Client: The target is the bacterial damage-inducible protein DinB: MSDPAIPLEEFDQEMDSTRRLLERVPSEKGPWKPHEKSFPLGHLAQLVSWMPGWIASTLRETELDFEKTDVEYSFEPTETLLEIMEKGARESRRALQEVTGQELDVEWTLRSGDFVMYSAPRRVAARGHLNHLIHHRGQLTVYLRLLDVPLPPIYGPTADER

The starting nanobody is: EVQLVESGGGLVQPGGSLRLSCAASGRWDEFNAFGWFRQAPGKGRELVASISMDRDTTYYPDSVEGRFTISRDNAKRMVYLQMNSLRAEDTAVYYCAALRIDFGSSVEKYWGQGTQVTVSS

Backbone model:
């Protein structure tokens, strides 16, 4: 039997940690940046809110084509970001429950029209999306610290919470 | 300003080899991927190779898999296409292309002027 792309217990734990951090985002400070070359807080938080749903898309579609998407960054209230995150997490949890080993071996492609940028089996791409989320979630903790927002525990206690 | 300049095209017999080069200037560190496209007379443009800039992940369509190899040299800011076992069907104008993604939502593409490859017996 093929190994699952992401065990459900792991997925649930990572979504819970993501939720705890997103709810702390001070969305009124969305335009703030730690550096002129850095992503604004609100855009980083929005990206974090979208990424749980990318797992479902990867398990149910064979590609993402940037020419067929019209999603743009915007500054949204924290409640809206949480709603987006929760919806994506529910969809991805269901997709992870339903996907077969054979379906995980299907190639998934990231493209912009005829320009293919990345192609890999779904199991690799889906794991990549979770890793990508964890990376940006880590960036978000630094943003929040710089803004003096208390941090929840993620993989253990913080200076603010045990 | 971004400029992509191809070189290395020419006339070659079936079974032969050519190496195309693409000199890139401007914004090299901002590109997410480079690709080689070709366009034969009366046909649409098609991708024949791409390489990601972060991990050198390559992609080839079935028509050239095993015969074409994309590579890059960061120090020289060059992208290459090694074409082996060439066939008449590979005759086309070959274009170097670069792609930049702004945090995963908007995409900018840049194109060279093209170099002719002719495979003829």

Consultant: All structures and binding outcomes here are predictions, with no measurements behind them.

Client: The first step mutates the nanobody, numbered sequentially, with T57I, Y59R, F103N and G104T. T57 grazes target Y118, Y59 rests on target V116, F103 meets target F39 and Y73, and G104 has no steady partner. Is binding impaired?

Consultant: Yes, it is predicted to be, so the start remains the parent. The pose shifts, and binder S50 loses its hydrogen bond to the target's V116 backbone. R59 sits near target R111, so charge repulsion may contribute.

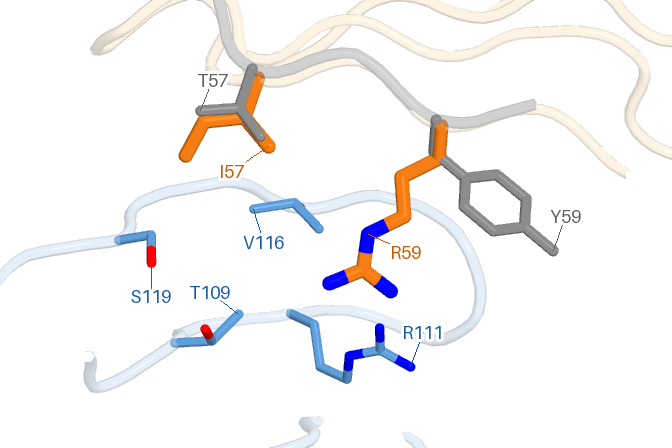
Y59R and T57I near target R111, V116 and S119, with old side chains gray, new ones orange and target residues blue. These views use one predicted model apiece and draw its polar contacts as dashes; some don't hold up in repeat predictions, and the text doesn't count them.

Client: In CDR3, L99 lies against target F115 and M117, and F103 against target F39 and Y73. Is the L99I, F103G variant tighter or looser than the parent?

Consultant: Tighter, as modelled, and it becomes the parent. I99 keeps the same partners, while G103 only brushes target Y73. Binder S105 gains contacts with target F66 and T69, so glycine may let the loop settle differently.

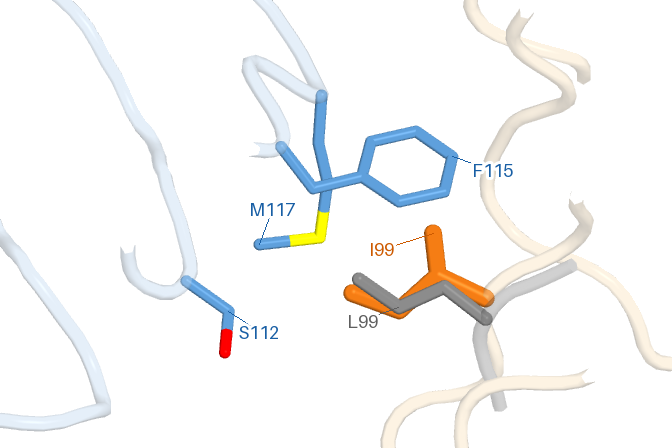
L99I beside target S112, F115 and M117.

Client: G35 grazes target F115, S50 bonds to the target's V116 backbone, R55 bonds to target Y118, and S105 engages target F66, T69 and V71. Are G35S, S50H, R55F and S105I bad news?

Consultant: Yes, predicted binding suffers badly, and the parent stays. No reliable pose emerges. Losing the hydrogen bonds of S50, R55 or S105 could contribute.

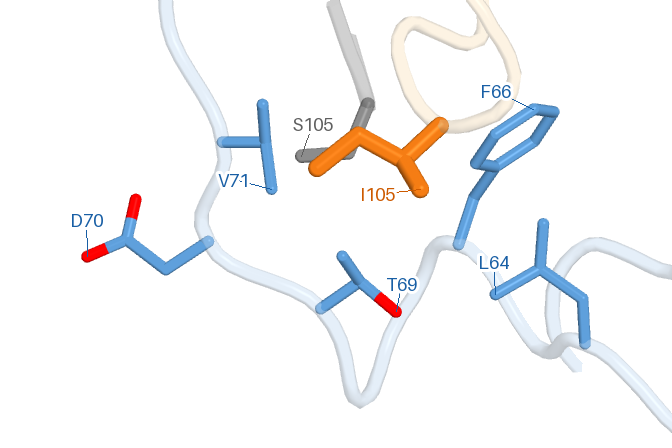
S105I overlaid on the parent's pose, near target F66, T69 and V71.

Client: Characterise G35S, S50G, D54E and G104N. G35 and S50 sit as before, D54 has no steady partner, and G104 skims target F66, V71 and Y73.

Consultant: Severely impaired binding is predicted, with no trustworthy pose, so these are dropped. This step and the previous one both alter G35 and S50, casting suspicion on those positions.

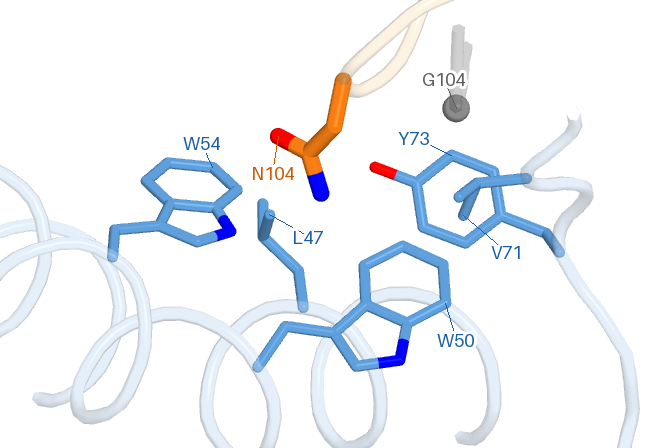
G104N overlaid on the parent's pose, near target W50, V71 and Y73.

Client: S52 brushes target M117 and Y118, while Y59, G103 and V107 touch target V116, Y73 and F66 respectively. Is binding impaired by S52G, Y59G, G103P and V107P?

Consultant: Yes, heavily in the prediction, so the parent stands. P103 reaches target L47 and W54, but binder positions 47 and 59 both let go of target V116. Uncovering that hydrophobic side chain may cost more than the loop gains.

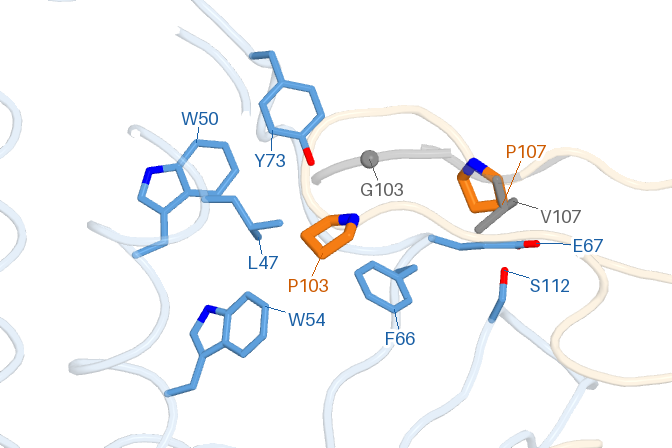
G103P and V107P among target L47, W54, F66 and Y73.

Client: Is the G35T, Y59V, I101P, V107A variant tighter or looser? G35 lies by target F115, Y59 covers target V116, and I101 and V107 share target F66.

Consultant: Far looser, by prediction, and it is discarded. No dependable pose shows why, though smaller side chains may weaken hydrophobic packing and proline may distort CDR3.

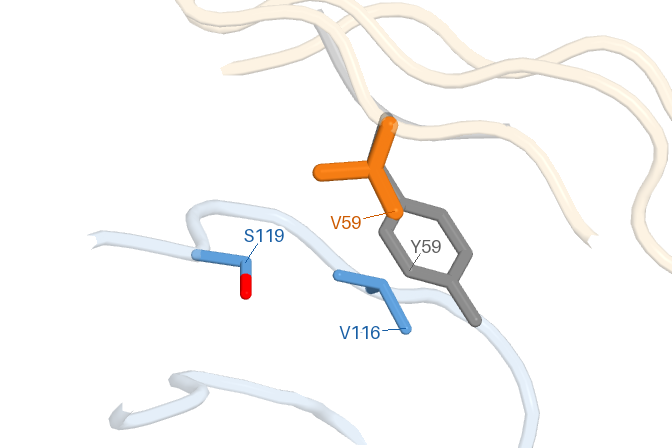
Y59V overlaid on the parent's pose, near target V116 and S119.

Client: R55 bonds to target Y118, G104 and S105 lie around target F66 and V71, and K109 has a salt bridge to target E67 and bonds to target S112. Are R55L, G104E, S105I and K109L bad news?

Consultant: No, good news: predicted binding rises, and all four carry forward. E104 hydrogen-bonds to target H132 and H136, and I105 nestles against target W50, V71, E72 and Y73. L55 and L109 meet target Y118 and F115 respectively. A carboxylate suits histidines and aliphatic groups suit aromatic rings, which plausibly outweighs the lost polar bonds.

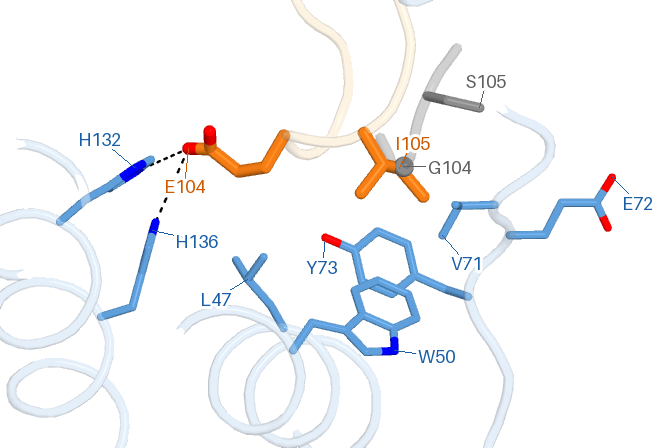
S105I and G104E with target W50, Y73, H132 and H136.

Client: Characterise L55V with G103W. L55 leans on target Y118, and the G103 backbone bonds to target Y73.

Consultant: Impaired binding is expected, so neither is kept. Both contacts survive and W103 adds target S38 and F39, but binder I101 loses target M117. The loop may need glycine's freedom more than extra surface.

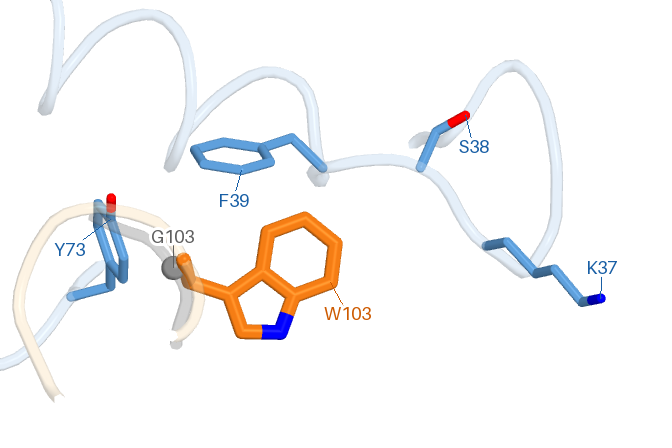
G103W beside target S38, F39 and Y73.

Client: Is binding impaired by L55Q and I99V, where L55 touches target Y118 and I99 touches target F115 and M117?

Consultant: Yes, in the model, and the parent is retained. V99 keeps its partners with a smaller side chain, while Q55 makes no steady contact. Giving up the hydrophobic cover on target Y118 is a likely cost.

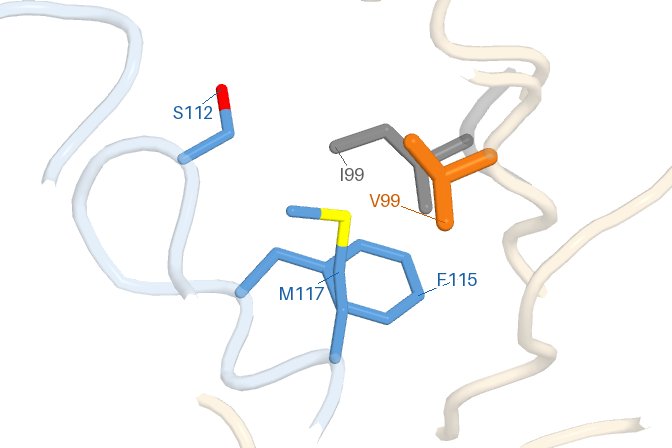
I99V beside target F115 and M117.

Client: S50 bonds to the backbone of target V116, and Y59 presses against that same residue. Is the S50G, Y59V variant tighter or looser?

Consultant: Much looser, as computed, and it is set aside. It has no credible pose. Since only these two positions change, the grip around target V116 looks important, though their shares cannot be separated.

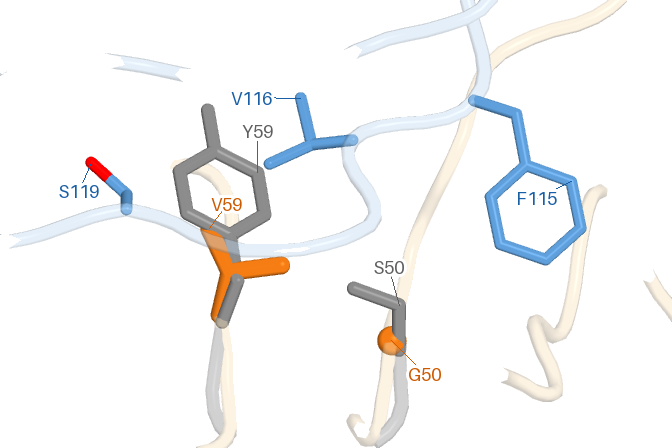
Y59V and S50G overlaid on the parent's pose, near target F115 and V116.

Client: A33 contacts target F115 and M117, I101 contacts target F66 and M117, and S50 and Y59 hold target V116. Are A33T, S50V, Y59L and I101P bad news?

Consultant: Yes, modelled binding falls steeply, and nothing carries forward. The placement is uncertain, but valine has no hydroxyl to replace the bond from S50, which may be part of the trouble.

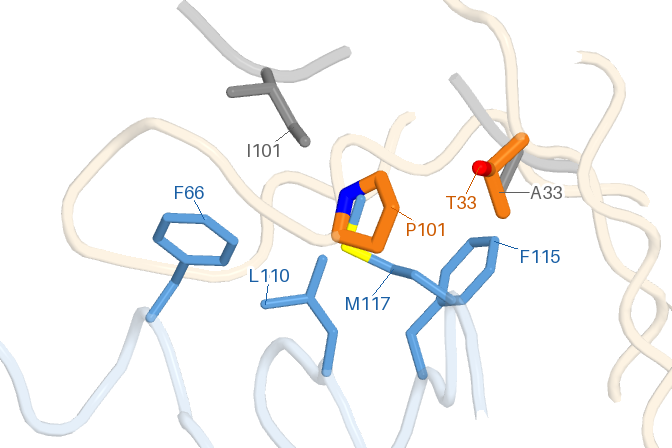
I101P and A33T overlaid on the parent's pose, near target F66, F115 and M117.

Client: Characterise S50L, S52V, T57L and Y59H, all in CDR2. S50 and Y59 hold target V116, while S52 and T57 lightly touch target M117 and Y118.

Consultant: Greatly impaired binding is predicted, without a convincing pose, so the parent remains. The target strand exposes backbone here, which probably wants a hydrogen-bonding partner rather than greasy bulk.

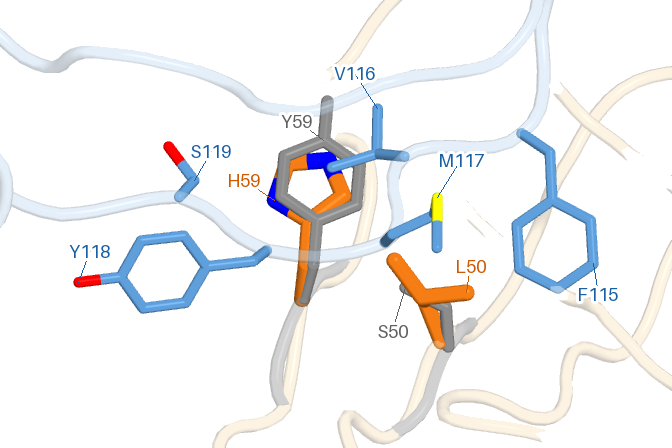
Y59H and S50L overlaid on the parent's pose, near target V116, M117 and Y118.

Client: A98 grazes target F115, and the G103 backbone bonds to target Y73. Is binding impaired by A98M and G103Y?

Consultant: Yes, computed binding weakens, and both are dropped. M98 gains nothing. Y103 keeps the backbone bond and reaches target F39, but binder E104 loses its bond to target H132. As with tryptophan, a ring here may disturb neighbouring contacts.

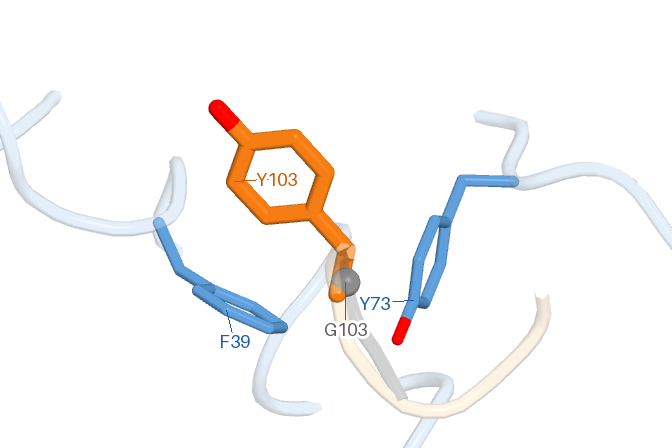
G103Y beside target F39 and Y73.

Client: A97 sits against target F115, and I105 against target W50, V71, E72 and Y73. Is the A97W, I105L variant tighter or looser?

Consultant: Far looser in the prediction, leaving the parent in place. There is no reliable pose to inspect. Tryptophan may not fit where alanine already meets the target, though leucine's different branching could also matter.

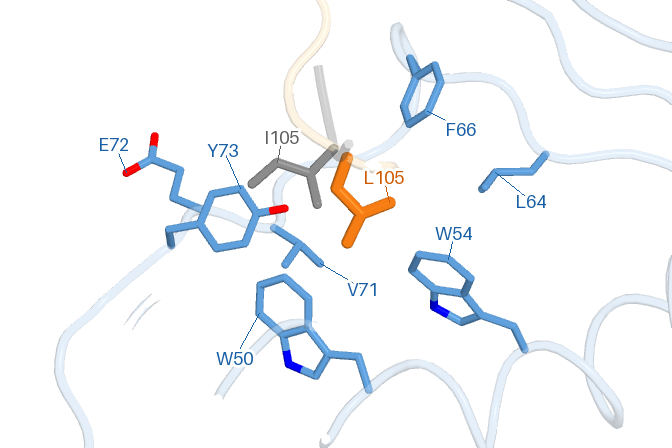
I105L overlaid on the parent's pose, near target W50, V71 and Y73.

Client: A33 touches target F115 and M117, S52 only skims target M117, and M53 and E108 lack steady partners. Are A33V, S52N, M53L and E108K bad news?

Consultant: No, good news: modelled binding rises, making this the parent. V33 offers more hydrophobic surface to the same partners, and N52 hydrogen-bonds to the target's M117 backbone. These seem the likeliest contributors, since L53 and K108 make no steady contact, but none is tested alone.

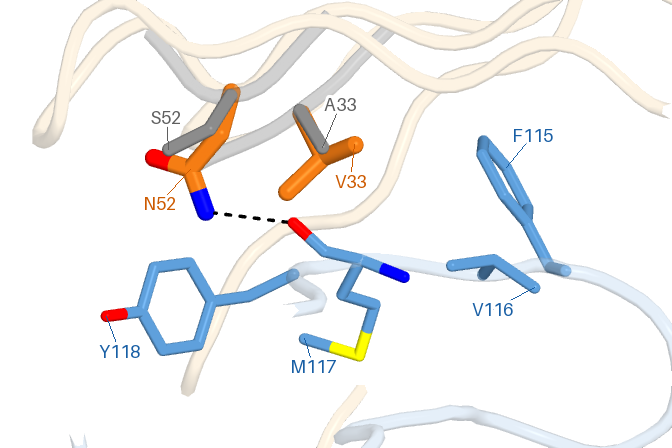
A33V and S52N beside target F115 and M117.

Client: Characterise F34D, S50F, L55V and I99V. F34 brushes target F115, S50 bonds to target V116, L55 covers target Y118, and I99 meets target F115 and M117.

Consultant: Sharply impaired binding is expected, and the variant is discarded. With no dependable pose, the cause is conjecture: F50 cannot make serine's bond, and D34 puts charge at a position usually buried in a nanobody's core.

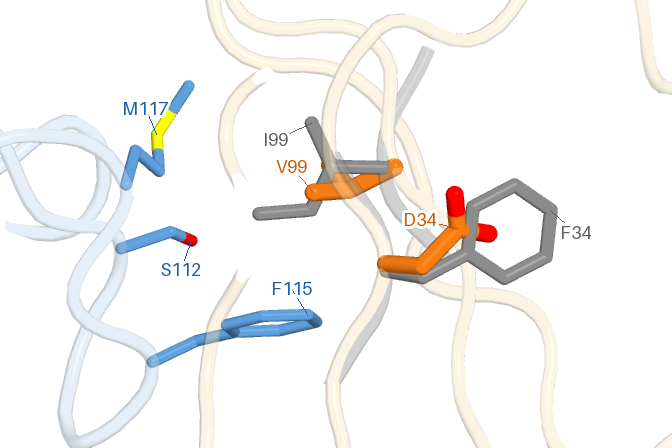
I99V and F34D overlaid on the parent's pose, near target F115 and M117.

Client: G35 just reaches target F115, and I101 rests on target M117. Is binding impaired by G35D and I101L?

Consultant: Yes, drastically, by prediction, so the parent holds. No trustworthy pose appears, as in every step that replaces G35. There may be no room for a side chain beside target F115, although I101L could share the blame.

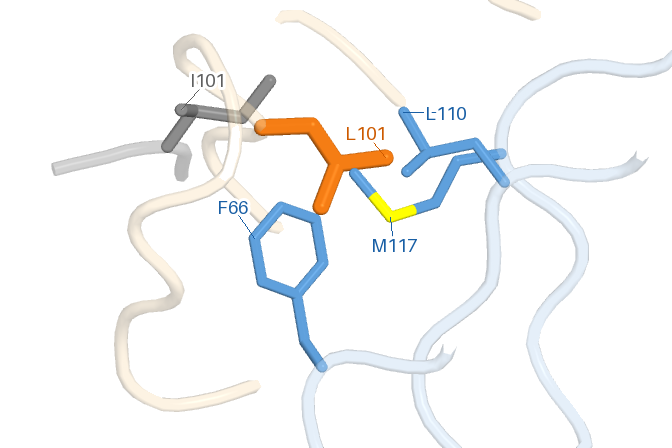
I101L overlaid on the parent's pose, near target F66, L110 and M117.

Client: A97 touches target F115, E104 bonds to target H132 and H136, I105 lies against the target's W50 patch, and S106 grazes target F66. Is the A97V, E104D, I105V, S106K variant tighter or looser?

Consultant: Looser, as modelled, so it is not kept. K106 gains a salt bridge to target E72, but D104 loses the bond to target H132, V105 no longer packs against target E72, and binder L109 leaves target F115. The shorter side chains at 104 and 105 probably reach less well.

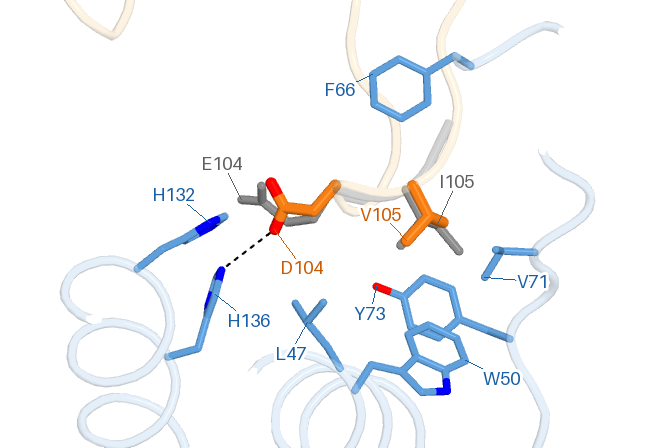
E104D and I105V with target W50, Y73, H132 and H136.

Client: Which design comes out best overall?

Consultant: The one carrying A33V, S52N, M53L, R55L, L99I, F103G, G104E, S105I, E108K and K109L. It is predicted to bind far better than the start, with a confidently modelled interface.

Its sequence is: EVQLVESGGGLVQPGGSLRLSCAASGRWDEFNVFGWFRQAPGKGRELVASINLDLDTTYYPDSVEGRFTISRDNAKRMVYLQMNSLRAEDTAVYYCAAIRIDGEISVKLYWGQGTQVTVSS

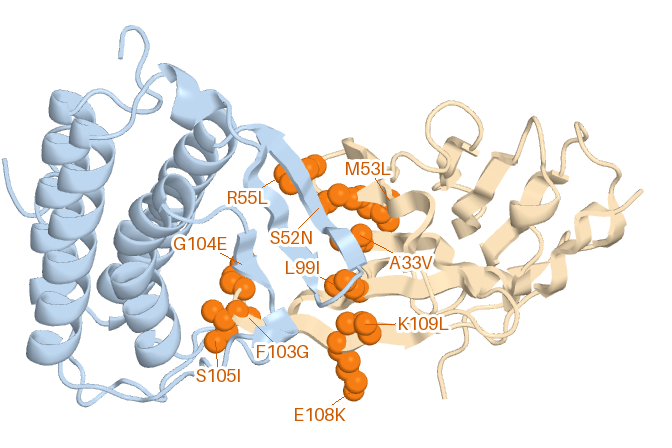
The final complex, with DinB pale blue, the nanobody pale orange and side chains that differ from the start as orange spheres.

Client: What does this target want from a binder?

Consultant: The predictions favor hydrophobic cover along the target strand from F115 to Y118. Binder V33, F37, L47, A97, I99 and L109 surround target F115, while Y59, I101 and L55 cover target V116, M117 and Y118 respectively. The strand's backbone takes small polar partners, binder S50 and N52.

In CDR3, they favor glycine at 103, a glutamate at 104 long enough to bond with target H132 and H136, isoleucine at 105 against target W50 and Y73, and valine at 107 on target F66.

They argue against replacing binder G35, S50 or Y59, putting large rings at 97 or 103, introducing prolines into CDR3, or shortening 104 and 105. Those warnings all come from combined mutations, so they are firmest where the pattern recurs, as at G35, S50 and Y59.